# Nanobody against the Rhodococcus GvpL/GvpF family gas vesicle protein

Target, GvpL/GvpF family gas vesicle protein (possibly one domain of it): MRTIVTNTGTWVYAVVGDGPIDADLPPGVAGERVRVIEAAGLTAVVGSVPFDTFGDEALHRNLEKADWLDDVARVHDGVVGAVAHTADTVPMRLATVYSDDDHVRATLSARRTAFDTALRRIAGRAEWGVRGRYVVAS

Starting nanobody: EVKLVESGGGLVQPGGSLRLSCAASGSDSSMSQMGWYRQTPGKQRDLVADIYSSGSTNYGDSVKGRFTISRDNTKNTVYLQMNSLKPEDTAVYYCYGLNRRVRLYWGQGTQVTVSS

Co-folded model of the target and the binder:
């Protein structure tokens, strides 16, 4: 019998301005399809990740191992790099995980001005990151 | 393009202290987080400590209370103060850093040996 993951989170790779991403994006940190979601005139580049490996406790434990860090950082950077070839890109900190897509949309809306400022090329000099927080919805 | 240069390793007696430094240089060397992993004989590289540019820190369980990490953002340099050293702290200590593009860099490692 297959074990079905009951919860997934949303790993955020990057935020870009309005408009479609026409890049062929590589698979994400869990091997998942990298996709986009939109809110407030911004686009987030994201992937669905299983909580069994990427939930807050599991993620912190995995990041204690250098080989695991090495692998997820390489994959994350690969996604960001592919996006950055086609759009002005605000890279998200490694391990930015939300409980679902709607929490990402809420963050885009709540922080619209900060993302806009970063997208005007100031992002390269500013520390931009939110440690992932998520709430299991039940 | 980013280089991490470690210093401060060496031989010390149990109960002694050492201070490690790691400086980041090169283009895009503004680091969002920096820290240290160590590799003990026969084991994987494990987190010792790291620190974000904000000043927030994480420590491995075995070093809490004995080691203190700090950074100087203007010099892109991280420091590890290691007190109350034990023989099990003997390892190669690797500096790591993630720059603003979230690219990962490793230093060449510095040997710390705790022995009487």
């Amino acid at each position: 019998m297959r074990t079905i993951v009951t919860n997934t989170g949303t790993w955020v790779y990057a935020v870009v301005g309005d408009g479609p991403i026409d890049a062929d994006l590589p698979p994400g940190v869990a091997g998942e399809r990298v996709r986009v979601i939109e809110a407030a005139g911004l686009t987030a580049v994201v992937g669905s990740v299983p909580f069994d490996t990427f939930g807050d406790e599991a993620l912190h434990r995995n990041l204690e191992k250098a080989d695991w860090l090495d692998d997820v950082a390489r994959v994350h950077d690969g996604v960001v790099g592919a996006v950055a070839h086609t759009a002005d890109t605000v890279p998200m900190r490694l391990a930015t995980v939300y409980s679902d897509d709607d929490h990402v949309r809420a963050t885009l809306s709540a922080r619209r001005t900060a993302f806009d400022t970063a997208l005007r090329r100031i992002a390269g000099r500013a520390e931009w990151g939110v440690r992932g927080r998520y709430v299991v919805a039940s | 393009e980013v280089k991490l240069v470690e210093s401060g390793g060496g031989l010390v007696q149990p109960g002694g202290s050492l201070r490690l430094s790691c400086a980041a240089s090169g283009s895009d060397s503004s680091m969002s987080q920096m820290g240290w992993y160590r590799q003990t004989p026969g084991k994987q590289r494990d987190l010792v400590a790291d620190i974000y540019s904000s000043g927030s820190t994480n420590y491995g369980d075995s070093v809490k209370g004995r080691f203190t990490i700090s950074r100087d953002n203007t010099k892109n340099t991280v420091y590890l103060q290691m007190n109350s050293l034990k023989p099990e702290d003997t390892a190669v200590y690797y500096c790591y850093g993630l720059n603003r593009r979230v690219r990962l860099y490793w230093g060449q490692g510095t040997q710390v040996t705790v022995s009487s």

Both the structures and the effects on binding described here were computed from models; none has been tested at the bench.

## S53R/R101L

With S53R/R101L applied to the binder, binding was predicted to go down. Ser53, in CDR2, had no lasting contact with the target. Arg101, in CDR3, formed a salt bridge with target Asp77 and packed on Val80. The model placed neither replacement reliably. Leucine cannot pair with an acid, which may be part of the reason, but the two swaps were not separated. The starting design stayed the current lead.

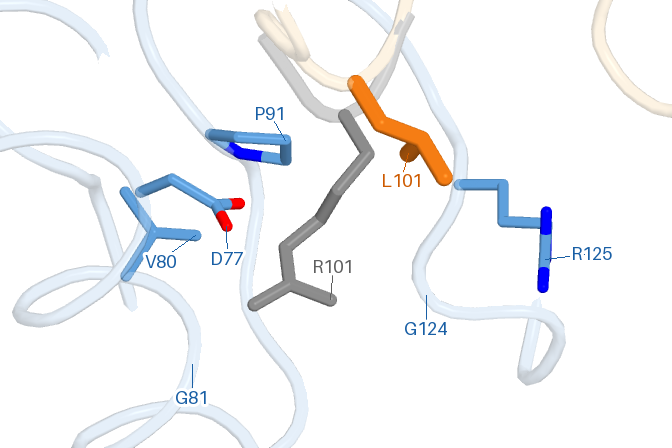
R101L in close-up, with the old side chain in gray, the new one in orange and target residues, including Asp77 and Val80, in blue. These views use one predicted model apiece and draw its polar contacts as dashes; the text counts only contacts that most of the models share.

## V102F

The V102F mutant's engagement with the target likely intensified, according to the model. Val102, in CDR3, had packed on target His76 and Leu94; Phe102 packed on Pro91, Met92 and Arg93 instead. Binder Tyr37 also gained packing on Glu64, while binder Arg101 lost its contacts with Asp77 and Val80. A larger, aromatic side chain probably suited this surface enough to outweigh that loss. V102F was carried forward.

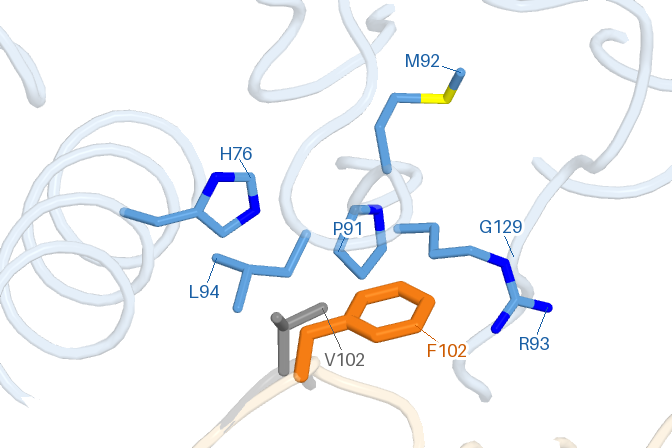
V102F in close-up, with target residues His76, Pro91, Met92, Arg93 and Leu94.

## F102Y/R103Q

F102Y/R103Q seemed to enhance affinity, again by prediction. Both residues are in CDR3. Tyr102 kept the packing of Phe102 on target Pro91, Met92 and Arg93. At 103, arginine's salt bridge with target Asp77 gave way to simple packing by glutamine. The contacts alone do not explain the gain, since one set was unchanged and the other looked weaker, and the swaps were not tried apart. Both joined the current lead.

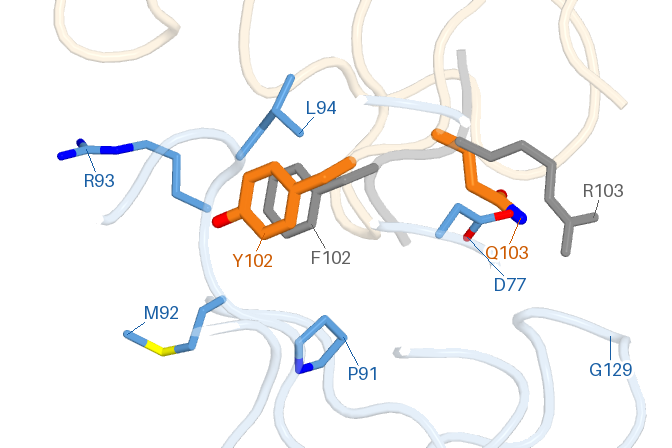
F102Y and R103Q in close-up, with target residues Asp77, Pro91, Met92 and Arg93.

## R100S/R101Y

Once R100S/R101Y was considered, binding was expected to decrease greatly relative to the current lead. In this lead, Arg100 had no steady target contact and Arg101 only grazed target Pro91 and Tyr134, both from CDR3. Neither new side chain settled into a dependable position. Such thin contacts do not account for so large a drop, and the pair leaves the responsible swap open. The lead was kept.

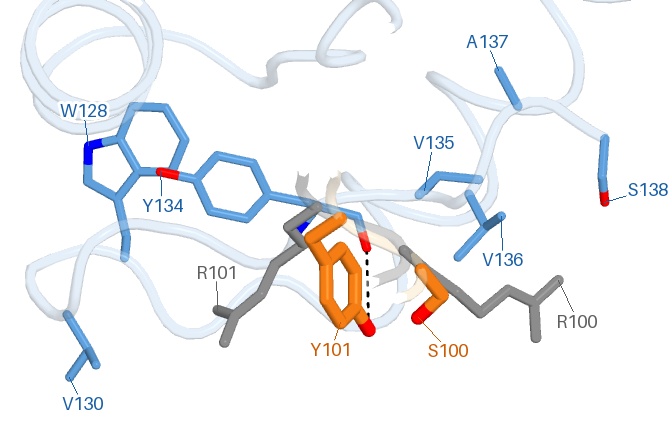
R100S and R101Y in close-up, with target residues including Val130, Tyr134 and Val136.

## R100S/R101K

Following R100S/R101K, the modelled complex showed severely impaired binding. The starting contacts were the same: none that lasted from Arg100, and a light touch on target Pro91 and Tyr134 from Arg101. Lysine preserves the positive charge at 101, so charge alone was apparently not enough to rescue this pair. Again the new side chains had no trustworthy placement, and neither swap was adopted.

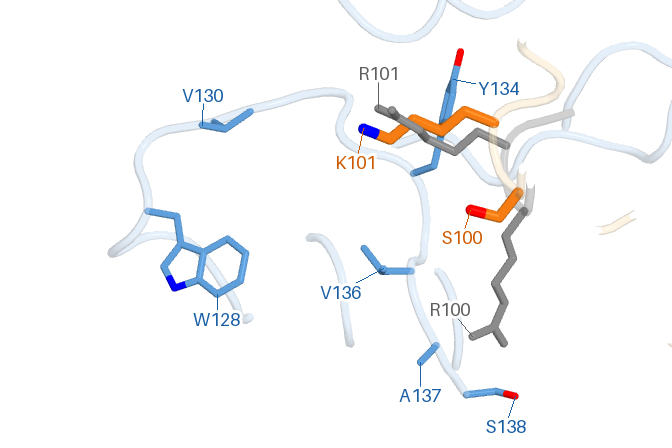
R100S and R101K in close-up, with target residues including Val130, Tyr134 and Val136.

## Y102D/Q103A

Note re Y102D/Q103A: predicted to weaken affinity for the target by a wide margin. The current lead's CDR3 packed Tyr102 on target Pro91, Met92 and Arg93, and Gln103 on Asp77. Neither replacement had a reliable modelled position. Aspartate is small and charged, a poor substitute for a ring that packs, though the shortening of Gln103 to alanine may have contributed too. The mutant was dropped.

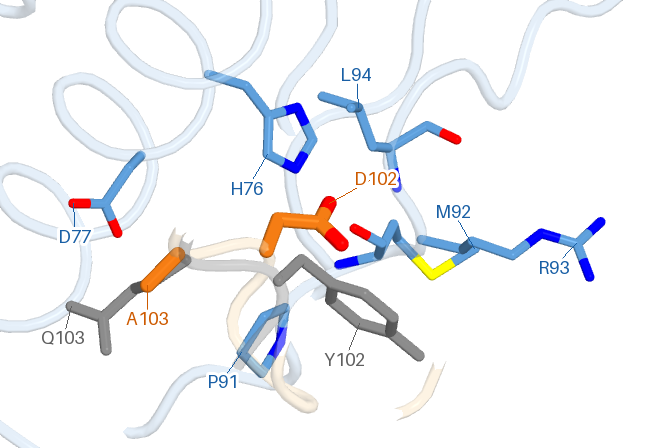
Y102D and Q103A laid onto the earlier design's pose, with target residues including Asp77, Pro91, Met92 and Arg93.

## Y102E

With Y102E applied to the binder, binding was predicted to go down sharply. This was a single swap, so the loss belongs to position 102 itself. Tyr102's packing on target Pro91, Met92 and Arg93 had no dependable counterpart in the mutant. Glutamate could in principle attract Arg93, but that possibility evidently did not make up for the missing aromatic ring. Tyr102 remained in the lead.

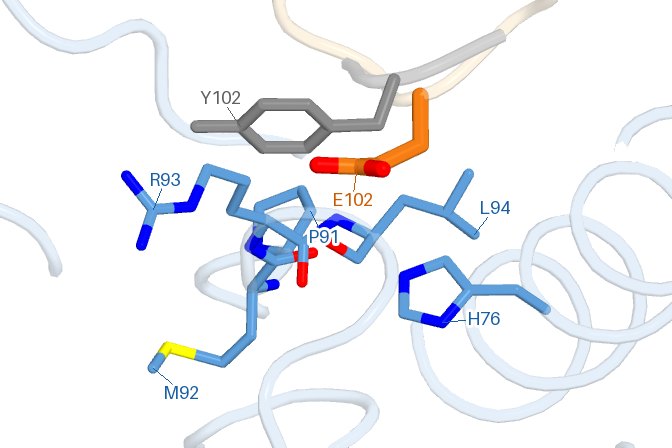
Y102E laid onto the earlier design's pose, with target residues Pro91, Met92, Arg93 and Leu94.

## Y52F

The Y52F mutant's engagement with the target likely remained steady. Tyr52, in CDR2, packed on target Arg93, and Phe52 did the same. The two side chains differ only by a hydroxyl group, which probably contributes little here; the aromatic ring is what they share. With no predicted advantage, the swap was not carried forward.

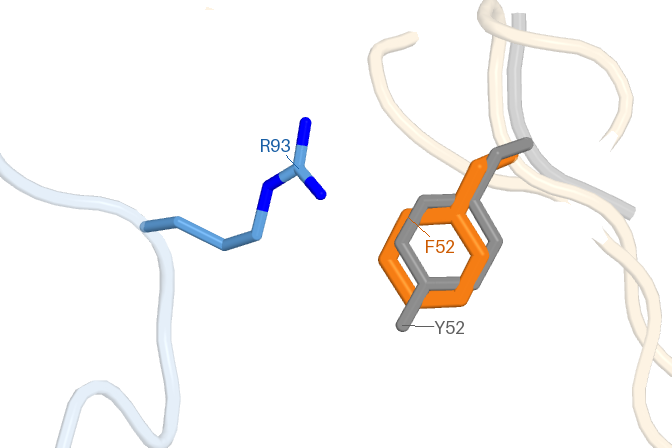
Y52F in close-up, with target residue Arg93.

## D28I/R101I

D28I/R101I seemed, in the predictions, to diminish affinity drastically. Asp28, in CDR1, made no steady contact with the target, while Arg101 in CDR3 only brushed Pro91 and Tyr134. The modelled positions of both isoleucines were uncertain. Isoleucine loses arginine's charge and reach, a possible factor at 101, but the paired swaps prevent a firm assignment. The current lead stood.

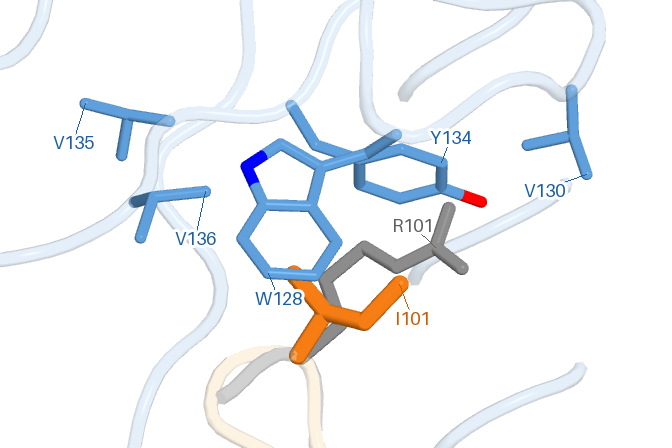
R101I laid onto the earlier design's pose, with target residues including Val130, Tyr134 and Val136.

## L98M

Once L98M was considered, binding was expected to decrease heavily relative to the current lead. Leu98, in CDR3, packed on target Leu94; the position of Met98 could not be modelled with confidence. Both side chains are nonpolar, so polarity is not the issue. Methionine's longer, more flexible chain may fit less well, and as a single swap this points to a demanding position. Leu98 was retained.

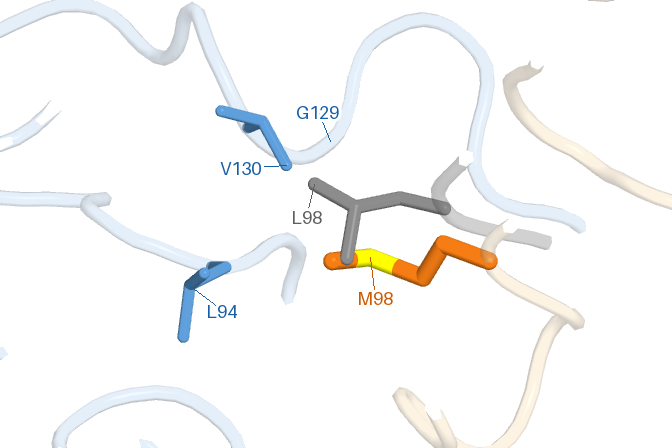
L98M in close-up, with target residues Leu94, Gly129 and Val130.

## Y102N

Following Y102N, the modelled complex showed strongly impaired binding. Tyr102 had packed on target Pro91, Met92 and Arg93. The side chain of Asn102 gained hydrogen bonds to the backbone of Met92 and Leu94 and packed on Arg93 and Leu94, while binder Gln103 lost its packing on Asp77. The new polar contacts probably did not repay the loss of the large aromatic surface. The lead did not change.

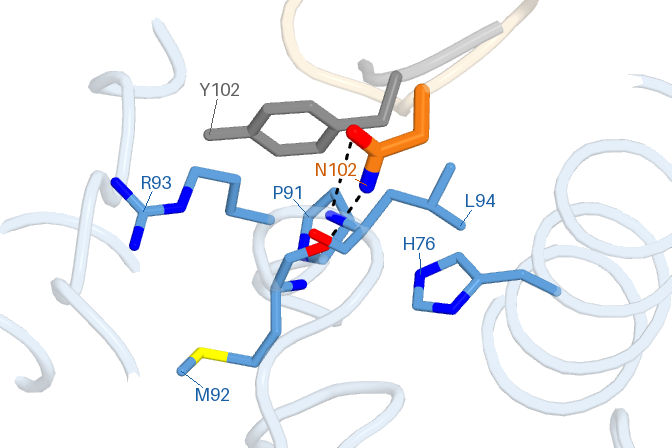
Y102N in close-up, with target residues Pro91, Met92, Arg93 and Leu94.

## R101K/Y102F

Note re R101K/Y102F: predicted to weaken affinity for the target very substantially. In CDR3 of the lead, Arg101 lightly touched target Pro91 and Tyr134, and Tyr102 packed on Pro91, Met92 and Arg93. Neither new side chain had a secure placement. Phe102 had packed well in an earlier lead, so its ring alone does not explain the drop; lysine at 101, or the combination, may be involved. Neither swap was kept.

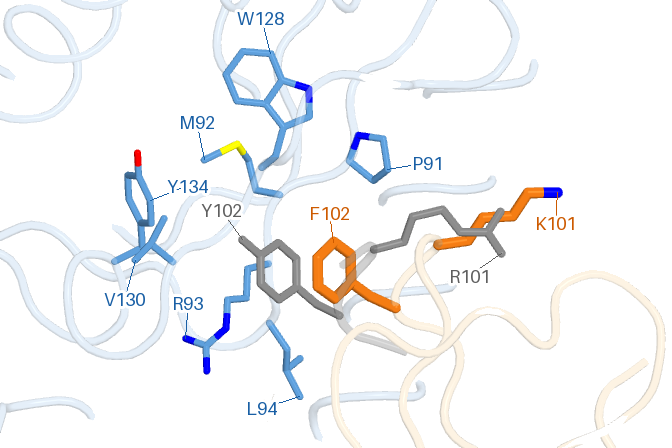
R101K and Y102F in close-up, with target residues including Pro91, Met92, Arg93 and Tyr134.

## R101F

With R101F applied to the binder, binding was predicted to go down by a large amount. Here the CDR3 swap stood alone, so the effect can be assigned to position 101. Arg101 made only slight contact with target Pro91 and Tyr134, and Phe101 had no settled position. The loss of positive charge may matter, although the weak starting contacts do not show why the cost was so high. Arg101 stayed.

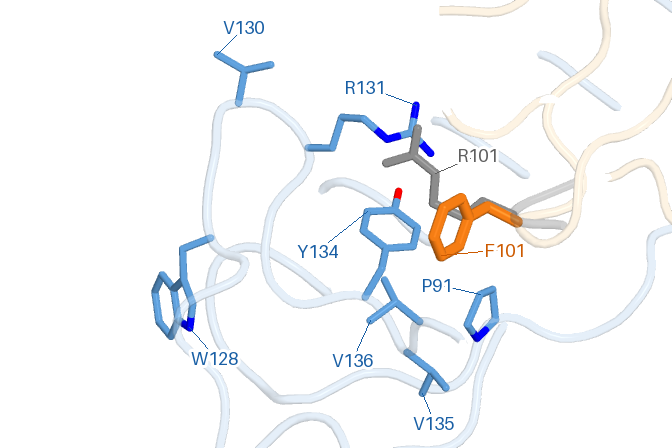
R101F in close-up, with target residues including Pro91, Val130, Arg131 and Tyr134.

## S32D/Y59F

The S32D/Y59F mutant's engagement with the target likely intensified. Ser32, in CDR1, had no steady contact, whereas Asp32 formed a salt bridge with target Arg93, a natural pairing of opposite charges. Position 59, in CDR2, had no lasting contact before or after. Binder Gln44 gained a side-chain hydrogen bond to the backbone of Ala66, while Gln103 lost its packing on Asp77. The salt bridge is the likeliest source of the gain, though Y59F was not tested separately. Both swaps entered the current lead.

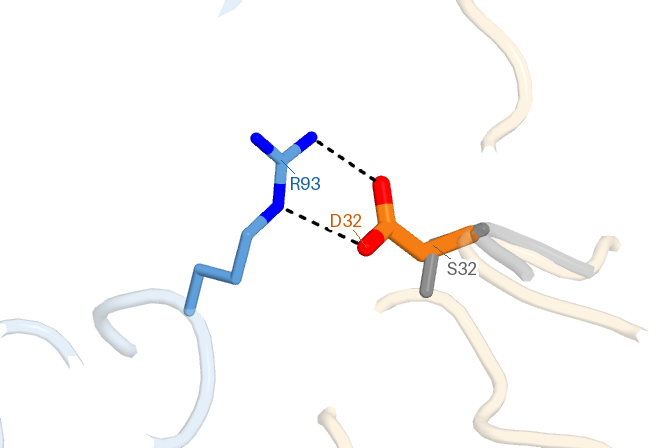
S32D in close-up, with target residue Arg93.

## R100S/Y102L

R100S/Y102L seemed, on the computed estimate, to diminish affinity profoundly. In the new lead, CDR3 residue Arg100 packed on target Val136, and Tyr102 still packed on Pro91, Met92 and Arg93. The model gave no firm position for Ser100 or Leu102. Serine is much shorter than arginine and leucine lacks an aromatic ring, so either change could have hurt. The lead was unaltered.

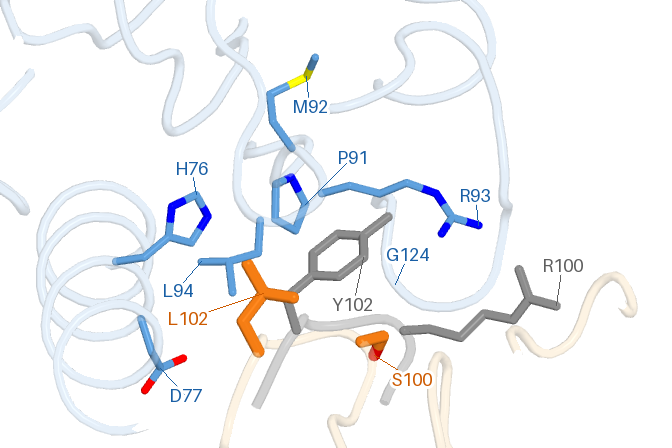
R100S and Y102L in close-up, with target residues including Pro91, Met92, Arg93 and Leu94.

## R100V/Y102M

Once R100V/Y102M was considered, binding was expected to stay level with the current lead. Arg100's packing on target Val136 was replaced by a faint touch of Val100 on Pro91, Val130 and Arg131. Met102 packed on His76, Arg93 and Leu94 in place of Tyr102's contacts with Pro91, Met92 and Arg93. Methionine is long and nonpolar, which may let it cover enough surface without a ring, at least beside Val100. The pair was not carried forward.

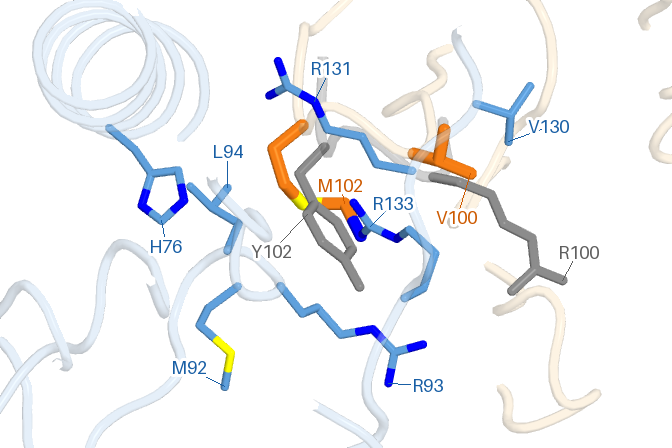
R100V and Y102M in close-up, with target residues including His76, Arg93, Leu94 and Val130.

## Y52F/R101N

Following Y52F/R101N, the modelled complex showed gravely impaired binding. Tyr52 in CDR2 had packed on target Arg93, and Arg101 in CDR3 on Tyr134; both replacements were poorly defined. Y52F alone had been predicted neutral in an earlier lead, so suspicion falls on R101N, where a short, uncharged side chain replaced a long, charged one. The changed background leaves some doubt. Both original residues were kept.

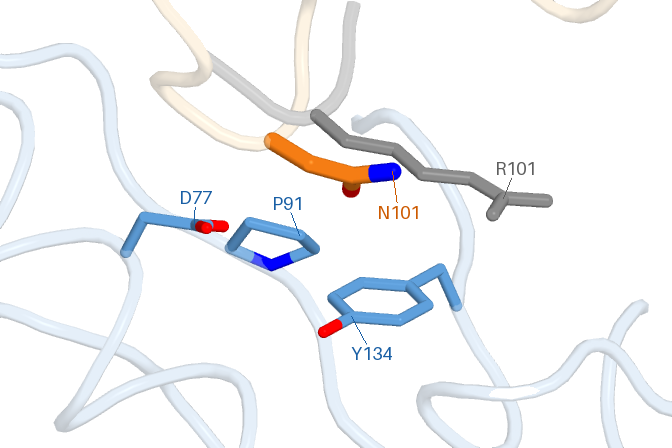
R101N laid onto the earlier design's pose, with target residues Asp77, Pro91 and Tyr134.

## Y102L

Note re Y102L: predicted to weaken affinity for the target dramatically. With Arg100 left in place, this single swap showed that leucine at 102 was costly by itself. Tyr102's packing on target Pro91, Met92 and Arg93 had no reliable replacement. Leucine is nonpolar but smaller than tyrosine and not aromatic, so greasiness alone was probably insufficient. Tyr102 stayed in the lead.

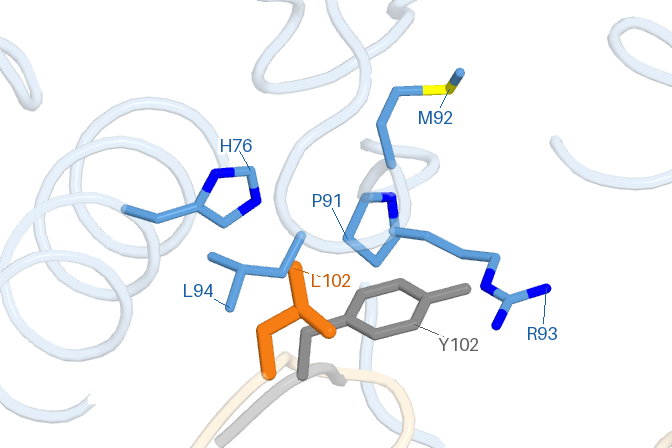
Y102L in close-up, with target residues Pro91, Met92, Arg93 and Leu94.

## The best design

The overall best was the S32D/Y59F mutant, which also carried V102Y and R103Q relative to the start. Its binding was predicted to be far better than that of the starting nanobody.

Final nanobody: EVKLVESGGGLVQPGGSLRLSCAASGSDSSMDQMGWYRQTPGKQRDLVADIYSSGSTNFGDSVKGRFTISRDNTKNTVYLQMNSLKPEDTAVYYCYGLNRRYQLYWGQGTQVTVSS

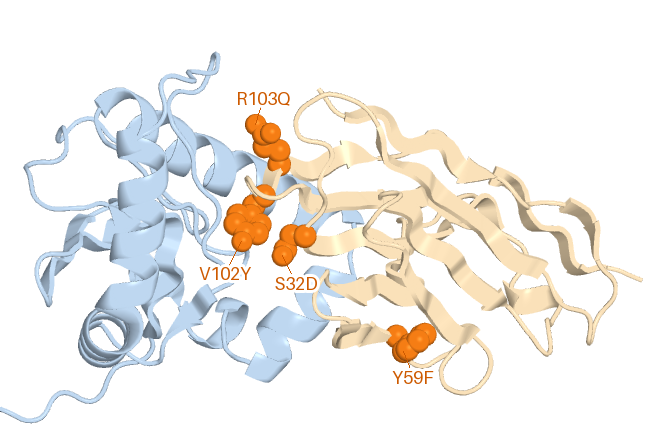
The whole final complex, with the target in pale blue, the binder in pale orange and the side chains that differ from the start as orange spheres.

## What this target wants from a binder

The predictions favor a large aromatic side chain at binder position 102, against target Pro91, Met92 and Arg93. Phenylalanine improved on valine, and tyrosine served in every later lead. Glutamate, asparagine and leucine each failed alone. Methionine held level only alongside R100V, so an aromatic ring is not strictly essential.

Target Arg93 also appears to welcome an acid at position 32 and an aromatic ring at 52, where tyrosine and phenylalanine were equivalent when compared directly. Leucine is favored at 98, facing target Leu94; even methionine was costly.

Arginine is the safest choice at 101. Phenylalanine failed there alone, and every other replacement failed in company, though the contacts do not fully explain why. Position 100 is less clear, because it was never changed by itself. At 103, glutamine sat in the better designs, but its own contribution remains unseparated.

The rest of the modelled interface was never varied. Framework residues Tyr37, Gln44, Arg45 and Leu47 meet the target around Leu63 to Leu69, while Tyr96, Leu104 and Trp106 cover Leu69 and its neighbors. Keeping these polar and nonpolar contacts is a sensible default, not a tested rule. Above all, the predictions advise against small, acidic or merely greasy substitutes at 102, and against casual changes at 98 and 101.